Nanobody design against an HTH lysR-type domain-containing protein from Pedobacter quisquiliarum

The site on this Pedobacter quisquiliarum HTH lysR-type domain-containing protein posed a problem of mixed chemistry. Aromatic rings lay among acidic and basic side chains on a mostly helical surface, so a binder had to cover the rings while leaving polar groups with partners or access to water. All structures and outcomes here were computed rather than measured, and experiments might show different effects on binding.

Target sequence, possibly a single domain of the protein: MPPIKSITLNIHQLEHIIALDRFKNLSKAAEYCYVAEATLNTTIKKLEVQLGIVLFTRVQKHVYTTDAGAEIIVEAKKIVEQSEVLVATAKKIKSNLTAQAKVLADQTLV

Starting nanobody: QVQLVESGGGLVQAGGSLRLSCAASGFTESIDGMGWYRQAPGKEREFVAAIRLASGSTYYADSVKGRFTISRDNAKNTVYLQMNSLKPEDTAVYYCAVRAFPPGSDTDFKLYWGQGTQVTVSS

The predicted pose of the binder on its target:
Amino acid sequence: MPPIKSITLNIHQLEHIIALDRFKNLSKAAEYCYVAEATLNTTIKKLEVQLGIVLFTRVQKHVYTTDAGAEIIVEAKKIVEQSEVLVATAKKIKSNLTAQAKVLADQTLV
Amino acid sequence: QVQLVESGGGLVQAGGSLRLSCAASGFTESIDGMGWYRQAPGKEREFVAAIRLASGSTYYADSVKGRFTISRDNAKNTVYLQMNSLKPEDTAVYYCAVRAFPPGSDTDFKLYWGQGTQVTVSS
């Protein structure tokens, strides 16, 4: 049975649209994201198709965020921030587990 | 004056390891990220690895994932690239790169480049 949620969100896709909105320039945003400009453009177009929403338009060489795009980007920023919190929490837990294992190992040495 | 000093390059046999370092000094701008690019003869400079200083997030080119590890010394503006399982195709000049924002700007960053350090991997 295919999943009801057919939209697969990738954190990189979210980072790419946030960067394009911030810099309003494909080359600058791609450079900031450590990817080729073509990769950035492909990533964004895939996300637009998945959402069924146009996030950006280009007039000549200028990039403009659509009104719908601006709303999506507000939510994208929240998701990225929470993903960073999740990773930080995991690192803290691993550090505690490692410290506990070391204490137990020291207690068993004779 | 802004300076980026790379070290740790050299000649190594395939399968070997090298550790590059880059020390950044003279920056009055806010450094956002540090990393490494490489350029083989006749090819364009390509991204290798980077670390964002605020978050500690790391980024790698697909060709080096699992073999290279970028790290930094939080007490210094110094980054390291540990290169393991080196292949002849890793032969290139490796450039340290720093991304910085001028004061008062969050949209106008600049990349600063080191002079480069040669890495040669013989088969």
């Amino acid at each position: 049975m295919p999943p009801i949620k057919s939209i697969t969100l990738n954190i990189h896709q979210l980072e790419h649209i946030i960067a394009l909105d911030r810099f309003k320039n494909l080359s600058k945003a791609a450079e900031y994201c450590y990817v080729a400009e073509a990769t950035l453009n492909t990533t964004i177009k895939k996300l637009e198709v998945q959402l069924g929403i146009v996030l950006f338009t280009r007039v000549q060489k200028h990039v403009y965020t659509t009104d719908a795009g601006a709303e999506i980007i507000v939510e994208a920023k929240k998701i990225v921030e929470q993903s960073e919190v999740l990773v930080a929490t995991a690192k803290k837990i691993k550090s505690n587990l490692t410290a506990q294992a070391k204490v137990l190992a020291d207690q068993t040495l004779v | 004056q802004v300076q980026l000093v790379e070290s740790g390059g050299g000649l190594v046999q395939a399968g070997g390891s090298l550790r590059l370092s880059c020390a950044a000094s003279g920056f009055t701008e806010s450094i956002d990220g540090m990393g490494w690019y490489r350029q083989a003869p006749g090819k364009e400079r390509e991204f290798v690895a980077a670390i964002r200083l605020a978050s500690g997030s790391t980024y790698y080119a697909d060709s080096v994932k699992g073999r290279f590890t970028i790290s930094r010394d939080n007490a210094k503006n110094t980054v390291y690239l540990q290169m393991n399982s080196l292949k002849p195709e890793d032969t290139a000049v490796y450039y340290c790169a720093v991304r910085a924002f001028p004061p008062g700007s969050d949209t106008d960053f600049k990349l600063y480049w080191g002079q480069g350090t040669q890495v040669t991997v013989s088969s």

Numbering is sequential along each chain and follows no antibody scheme. At the start, the binder's framework Phe47 and CDR2 Ala50 and Tyr59 lay against the target's loop residue Tyr34. Arg52 in CDR2 hydrogen-bonded to target Tyr32, and Arg99 in CDR3 engaged both tyrosines. Further along CDR3, Phe101, Asp106, Thr107, Phe109 and Leu111 covered a patch formed by target Arg22, Phe23, Lys28, Glu31 and Tyr32. Each round was built on and compared with the baseline, the best design up to that point.

1. Phe101Trp + Phe109Lys + Leu111Ile, all in CDR3, was expected to reduce affinity greatly and was dropped. Both phenylalanines had rested on target Phe23 and Tyr32, and Leu111 on target Glu31. The variant could not be placed reliably. Putting a lysine near target Lys28 at the cost of a ring was a plausible liability, though no change was isolated.

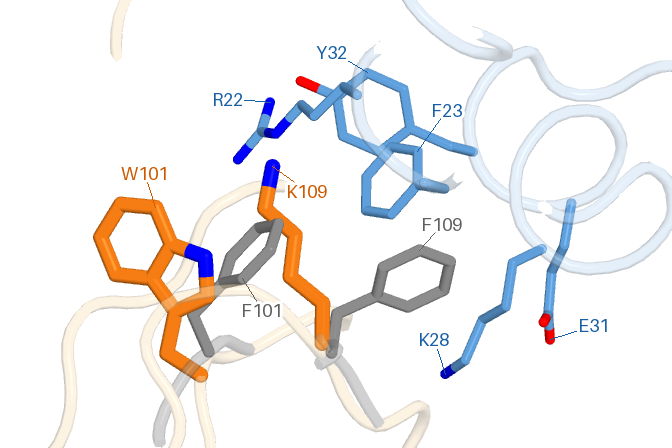
Phe109Lys and Phe101Trp overlaid on the earlier pose near target Phe23, Lys28 and Tyr32, with old side chains gray, new ones orange and target residues blue. Here and below, any dashes link polar atoms that lie close in one sampled model; the discussion ignores those that don't recur across predictions.

2. Phe109Tyr + Leu111Ala was expected to leave affinity about the same, so the baseline stood. Tyr109 stayed against target Phe23 and Tyr32 and hydrogen-bonded to Glu31 but lost Lys28, while Ala111 made no lasting contact. Binder Arg99 traded its bond to target Tyr34 for one to the Glu31 backbone, and binder Phe101 left Phe23. Gains and losses may have cancelled.

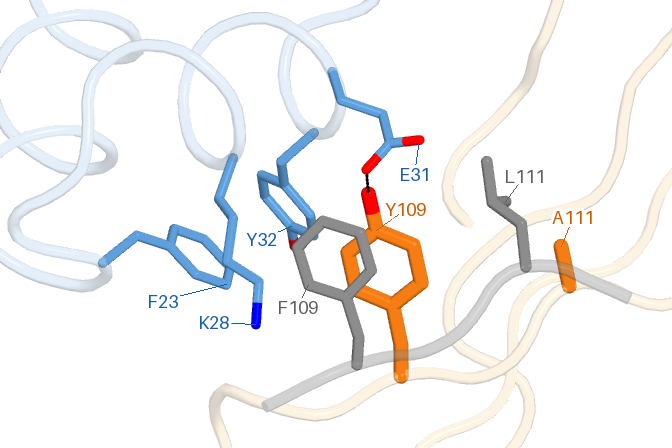
Phe109Tyr and Leu111Ala beside target Phe23, Lys28, Glu31 and Tyr32.

3. With Asp32Met in CDR1, the nanobody was expected to be a much weaker binder, and the change was discarded. The aspartate had only grazed target Tyr32, and the variant had no dependable binding geometry. So slight a contact did not explain the loss, although a preference for a polar residue here was possible.

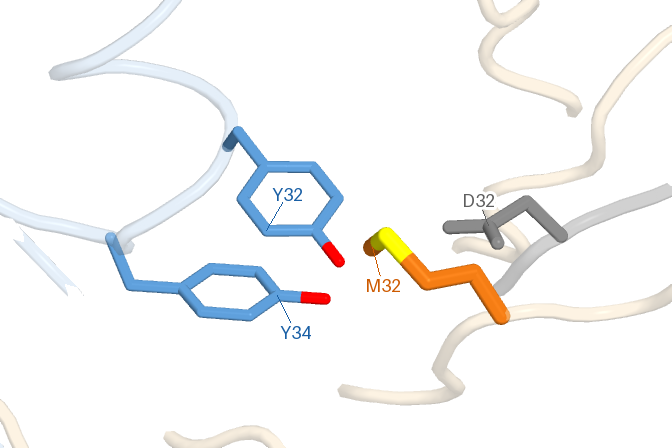
Asp32Met near target Tyr32 and Tyr34.

4. Asp32Glu + Gly33Ser in CDR1 was expected to enhance affinity and became the baseline. The old residues had only brushed the target tyrosines. Now Glu32 lay against target Tyr32 and hydrogen-bonded to it, Ser33 bonded to target Tyr34, and binder Arg99 gained a bond to the target's Glu31 backbone. A longer acid and an added hydroxyl could both suit tyrosine partners, but this round did not separate them.

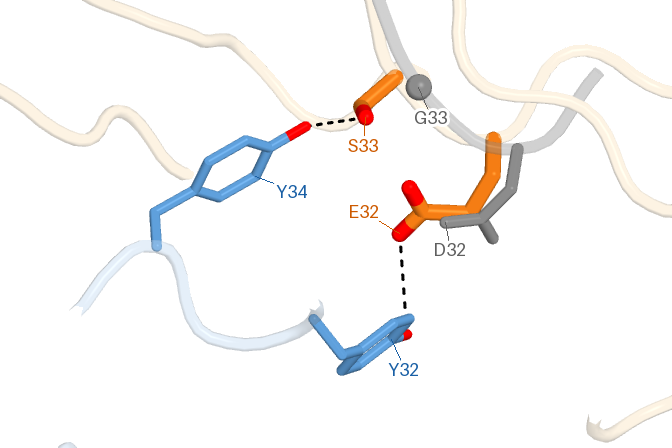
Asp32Glu and Gly33Ser with target Tyr32 and Tyr34.

5. Ala50Val + Arg52Met + Thr107Lys, spanning CDR2 and CDR3, was expected to reduce affinity sharply and was not kept. Ala50 had touched target Tyr34, Arg52 had bonded to the target's Tyr32 backbone, and Thr107 had met target Phe23. No trustworthy complex emerged. Methionine could not replace arginine's hydrogen bond, but crowding by valine or the added lysine charge might also have mattered.

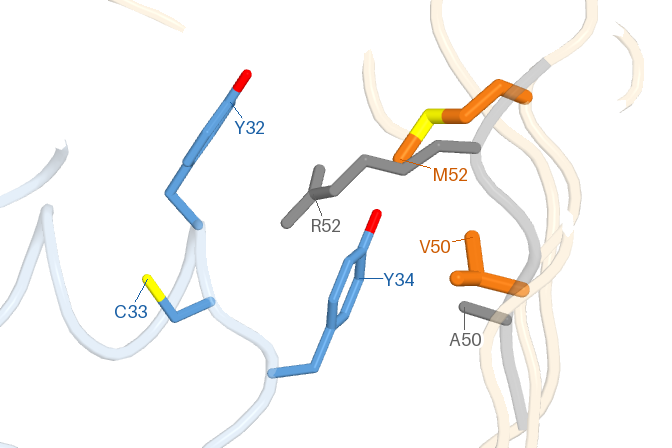
Arg52Met and Ala50Val beside target Tyr32, Cys33 and Tyr34.

6. The Arg52Asn + Arg99Thr + Thr107Asp variant was expected to be a far weaker binder, leaving the baseline in place. The arginines had bonded to the target backbone, both at Tyr32 and Arg99 also at Glu31, while Thr107 had contacted target Phe23. The variant's placement was uncertain. Shorter side chains may have fallen short of those carbonyls, and aspartate may have suited the Phe23 ring poorly.

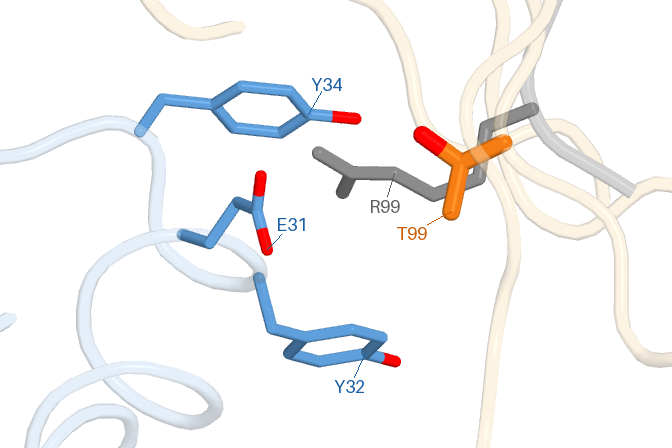
Arg99Thr with target Glu31, Tyr32 and Tyr34.

7. Ala50Trp + Tyr59Leu + Arg99Asn was expected to reduce affinity by a wide margin and was set aside. All three original residues had contacted target Tyr34, and Tyr59 had also reached target His12. No convincing binding mode remained. Reshaping so much of the pocket around Tyr34 probably spoiled its fit, though no single change could be blamed.

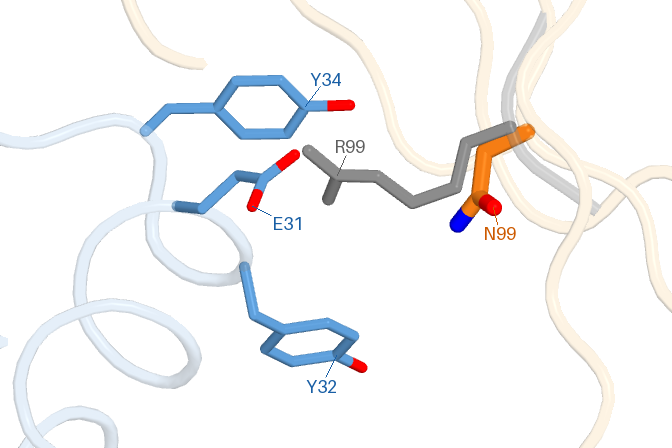
Arg99Asn overlaid on the earlier pose, with target Glu31, Tyr32 and Tyr34.

8. Glu32Val in CDR1 gave a design expected to be a much weaker binder, and glutamate stayed. It had supplied both packing and a hydrogen bond to target Tyr32, whereas the valine variant could not be positioned with confidence. Together with the methionine in round 3, this suggested that nonpolar side chains suited the position poorly.

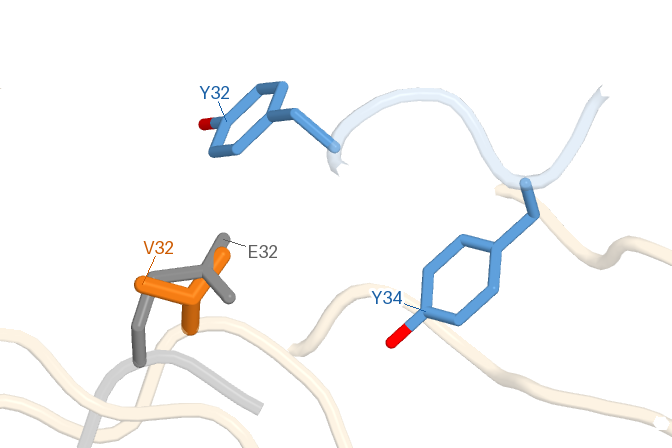
Glu32Val near target Tyr32 and Tyr34.

9. Arg52Val in CDR2 was expected to reduce affinity severely and was rejected. Arginine had lain along target Tyr32 and bonded to its backbone, while valine made no persistent contact. Binder Glu32 also lost its hold on Tyr32, although binder Leu111 gained contact with target Glu31. Arg52 therefore seemed both to hold the tyrosine and to support the neighbouring CDR1 interaction.

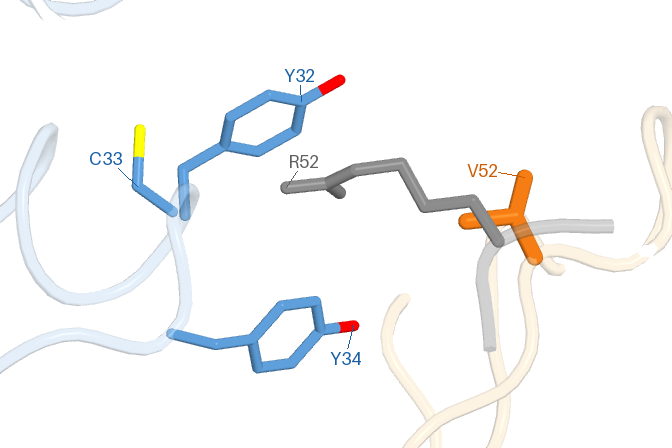
Arg52Val beside target Tyr32, Cys33 and Tyr34.

10. With Arg52Tyr + Asp106Glu + Phe109Leu, the design was expected to be a far weaker binder and went no further. The changes involved Arg52's bond to target Tyr32, Asp106's backbone bond to target Arg22, and Phe109's packing across target Phe23, Lys28, Glu31 and Tyr32. New contacts could not be assigned reliably. Given round 9, losing Arg52 was a likely contributor.

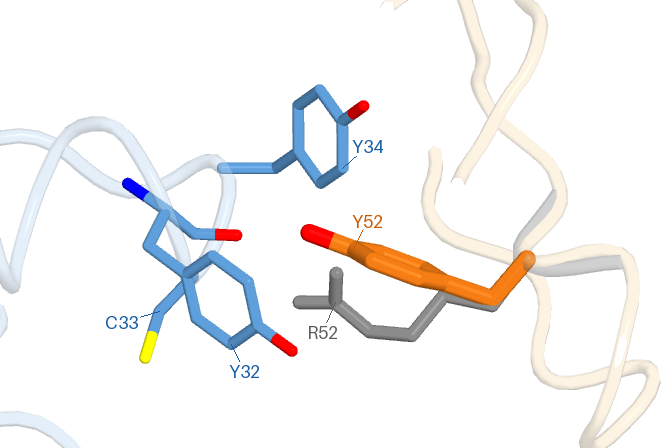
Arg52Tyr overlaid on the earlier pose, with target Tyr32, Cys33 and Tyr34.

11. Ala50Tyr in CDR2 was expected to reduce affinity greatly, so alanine was retained. Its methyl group had sat directly against target Tyr34, and the variant yielded no credible complex. The simplest inference was that another ring had no room there, consistent with the rounds that included valine or tryptophan at this position.

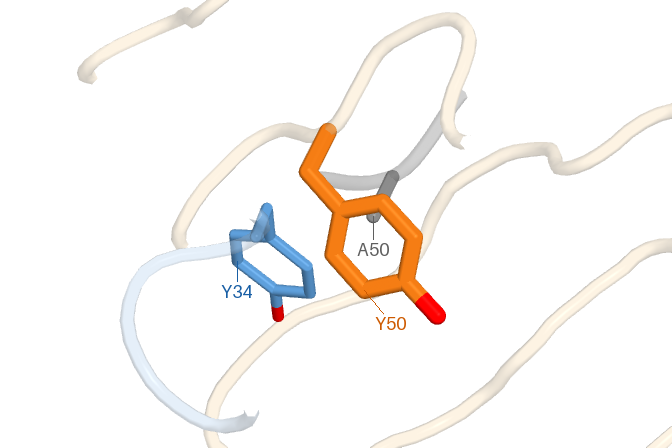
Ala50Tyr next to target Tyr34.

12. The CDR3 variant Phe101Leu + Thr107Leu was expected to be a weaker binder and was not carried forward. Phe101 had rested on target Arg22 and Tyr32, but leucine held neither. Position 107 shifted from target Phe23 to Arg22, and binder Asp106 lost its backbone bond to that arginine. New packing between binder Ser33 and target Tyr34 apparently did not compensate.

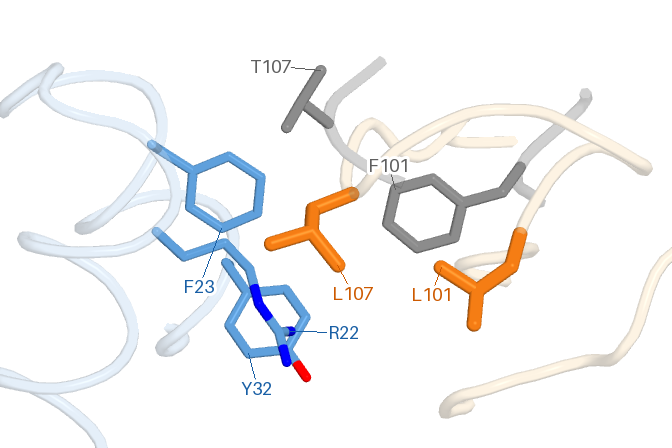
Thr107Leu and Phe101Leu with target Arg22, Phe23 and Tyr32.

13. Glu32Asp + Asp106Glu was expected to make little difference to affinity, and the baseline was unchanged. Binder Asp32 kept the packing and hydrogen bond to target Tyr32. Glu106 still bonded to target Arg22 through its own backbone, which need not depend on side-chain length. Either acid seemed adequate at position 32, hinting that Ser33 had mattered in round 4.

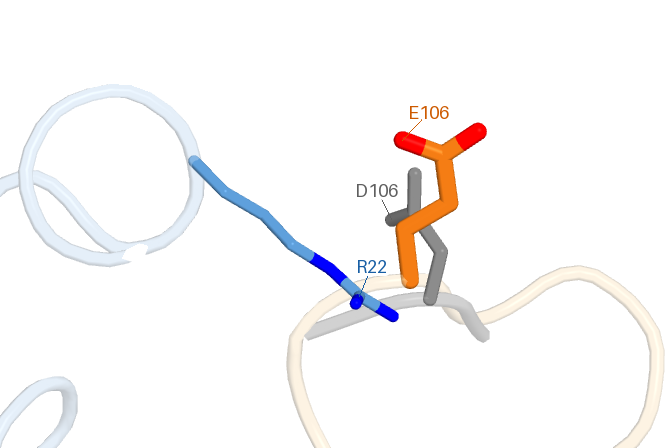
Asp106Glu beside target Arg22.

14. Arg99Trp in CDR3 was expected to enhance affinity and was adopted. Tryptophan kept the bond to the target's Glu31 backbone and the packing against Tyr34, but gave up arginine's Tyr32 contacts and its hydrogen bond to Tyr34. Binder Arg52 now touched and bonded to Tyr34, and the backbone of binder Phe109 bonded to target Lys28. Position 99 evidently needed no positive charge, and a broad ring may have suited its aromatic surroundings.

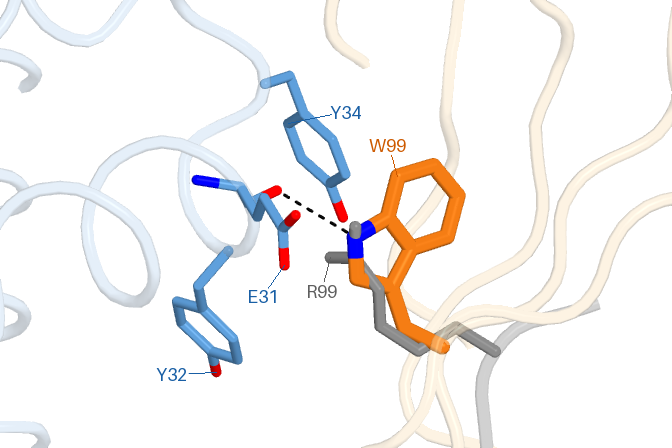
Arg99Trp with target Glu31, Tyr32 and Tyr34.

15. Carrying Phe109Glu in CDR3, the nanobody was expected to be a much weaker binder, and phenylalanine remained. Its ring had spanned target Phe23, Lys28, Glu31 and Tyr32, and the variant had no reliable placement. Glutamate probably sacrificed that nonpolar cover while bringing a like charge close to Glu31.

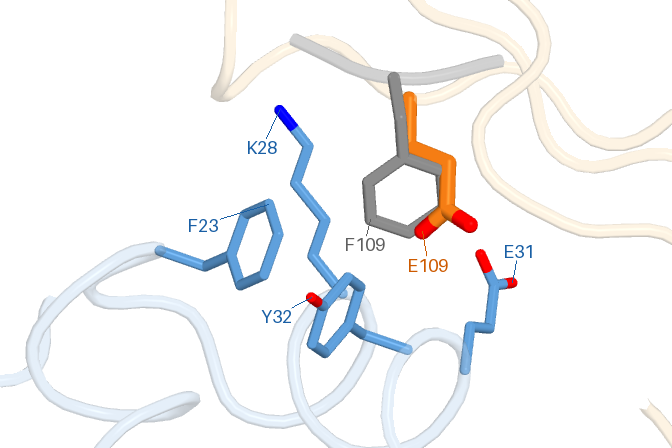
Phe109Glu among target Phe23, Lys28, Glu31 and Tyr32.

16. Ala54Lys + Ser57Arg + Trp99Ile was expected to enhance affinity, and all three changes entered the baseline. In CDR2, Ser57 had made no stable contact, whereas Arg57 formed salt bridges with target Glu15 and Glu84 and a hydrogen bond to Ser83. Position 54 had no steady partner before or after. Ile99 lost the bond to target Glu31 but fitted against both target tyrosines, while binder Arg52 lost its Tyr34 contacts and its bond to the Tyr32 side chain. Pairing with the acidic patch was a plausible source of the gain, though it was not isolated.

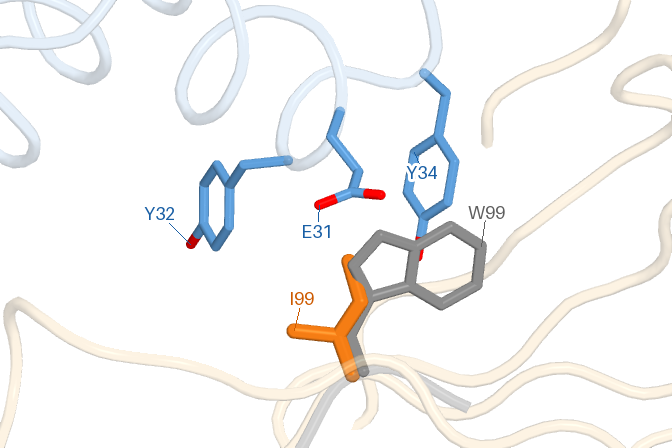
Trp99Ile with target Glu31, Tyr32 and Tyr34.

17. Arg57Ser + Asp106Glu was expected to reduce affinity and was dropped. Serine only skimmed target Glu84, giving up the salt bridges and the bond to target Ser83, while Glu106 preserved the backbone bond to target Arg22. Because Asp106Glu had been tolerated in round 13, the loss most likely came from removing Arg57.

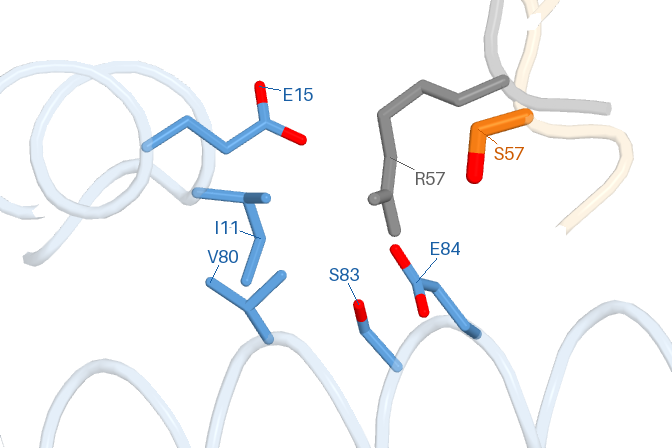
Arg57Ser near target Ile11, Glu15, Val80, Ser83 and Glu84.

The best design came from round 16 and was expected to be a far stronger binder than the starting nanobody, with a confidently predicted interface. Relative to the start, it carried Asp32Glu + Gly33Ser + Ala54Lys + Ser57Arg + Arg99Ile.

Final nanobody: QVQLVESGGGLVQAGGSLRLSCAASGFTESIESMGWYRQAPGKEREFVAAIRLKSGRTYYADSVKGRFTISRDNAKNTVYLQMNSLKPEDTAVYYCAVIAFPPGSDTDFKLYWGQGTQVTVSS

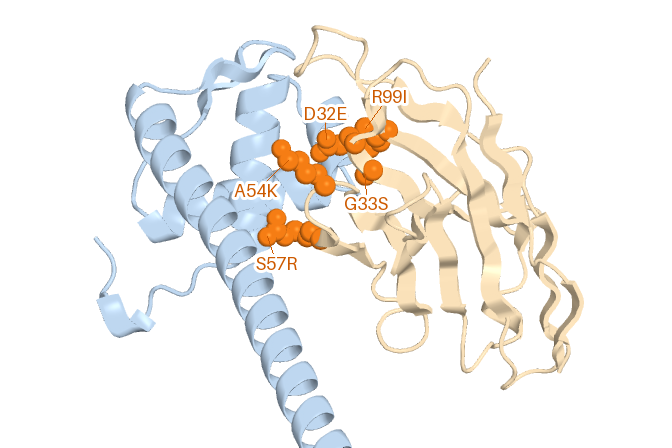
The final complex, with the target pale blue, the binder pale orange and side chains that differ from the start as orange spheres.

The predictions favored a binder that enclosed target Tyr32 and Tyr34 with both packing and hydrogen bonds. That meant an acid at binder position 32, serine at 33, a small alanine at 50 and arginine at 52, with binder Tyr37, Phe47 and Tyr59 completing the wall around Tyr34. Position 99 accepted a substantial hydrophobic residue, either tryptophan or isoleucine. Short polar residues there appeared only alongside other changes that were themselves suspect.

Around this core, the predictions favored arginine at binder position 57, facing target Glu15 and Glu84, and aromatic rings at 101 and 109, over target Phe23 and Tyr32. Binder position 106 worked through its backbone and appeared to take either acid, while Lys54 had no demonstrated role. The clearest things to avoid in the binder were nonpolar residues at 32, bulk at 50, loss of Arg52 or Arg57, and charge at 109.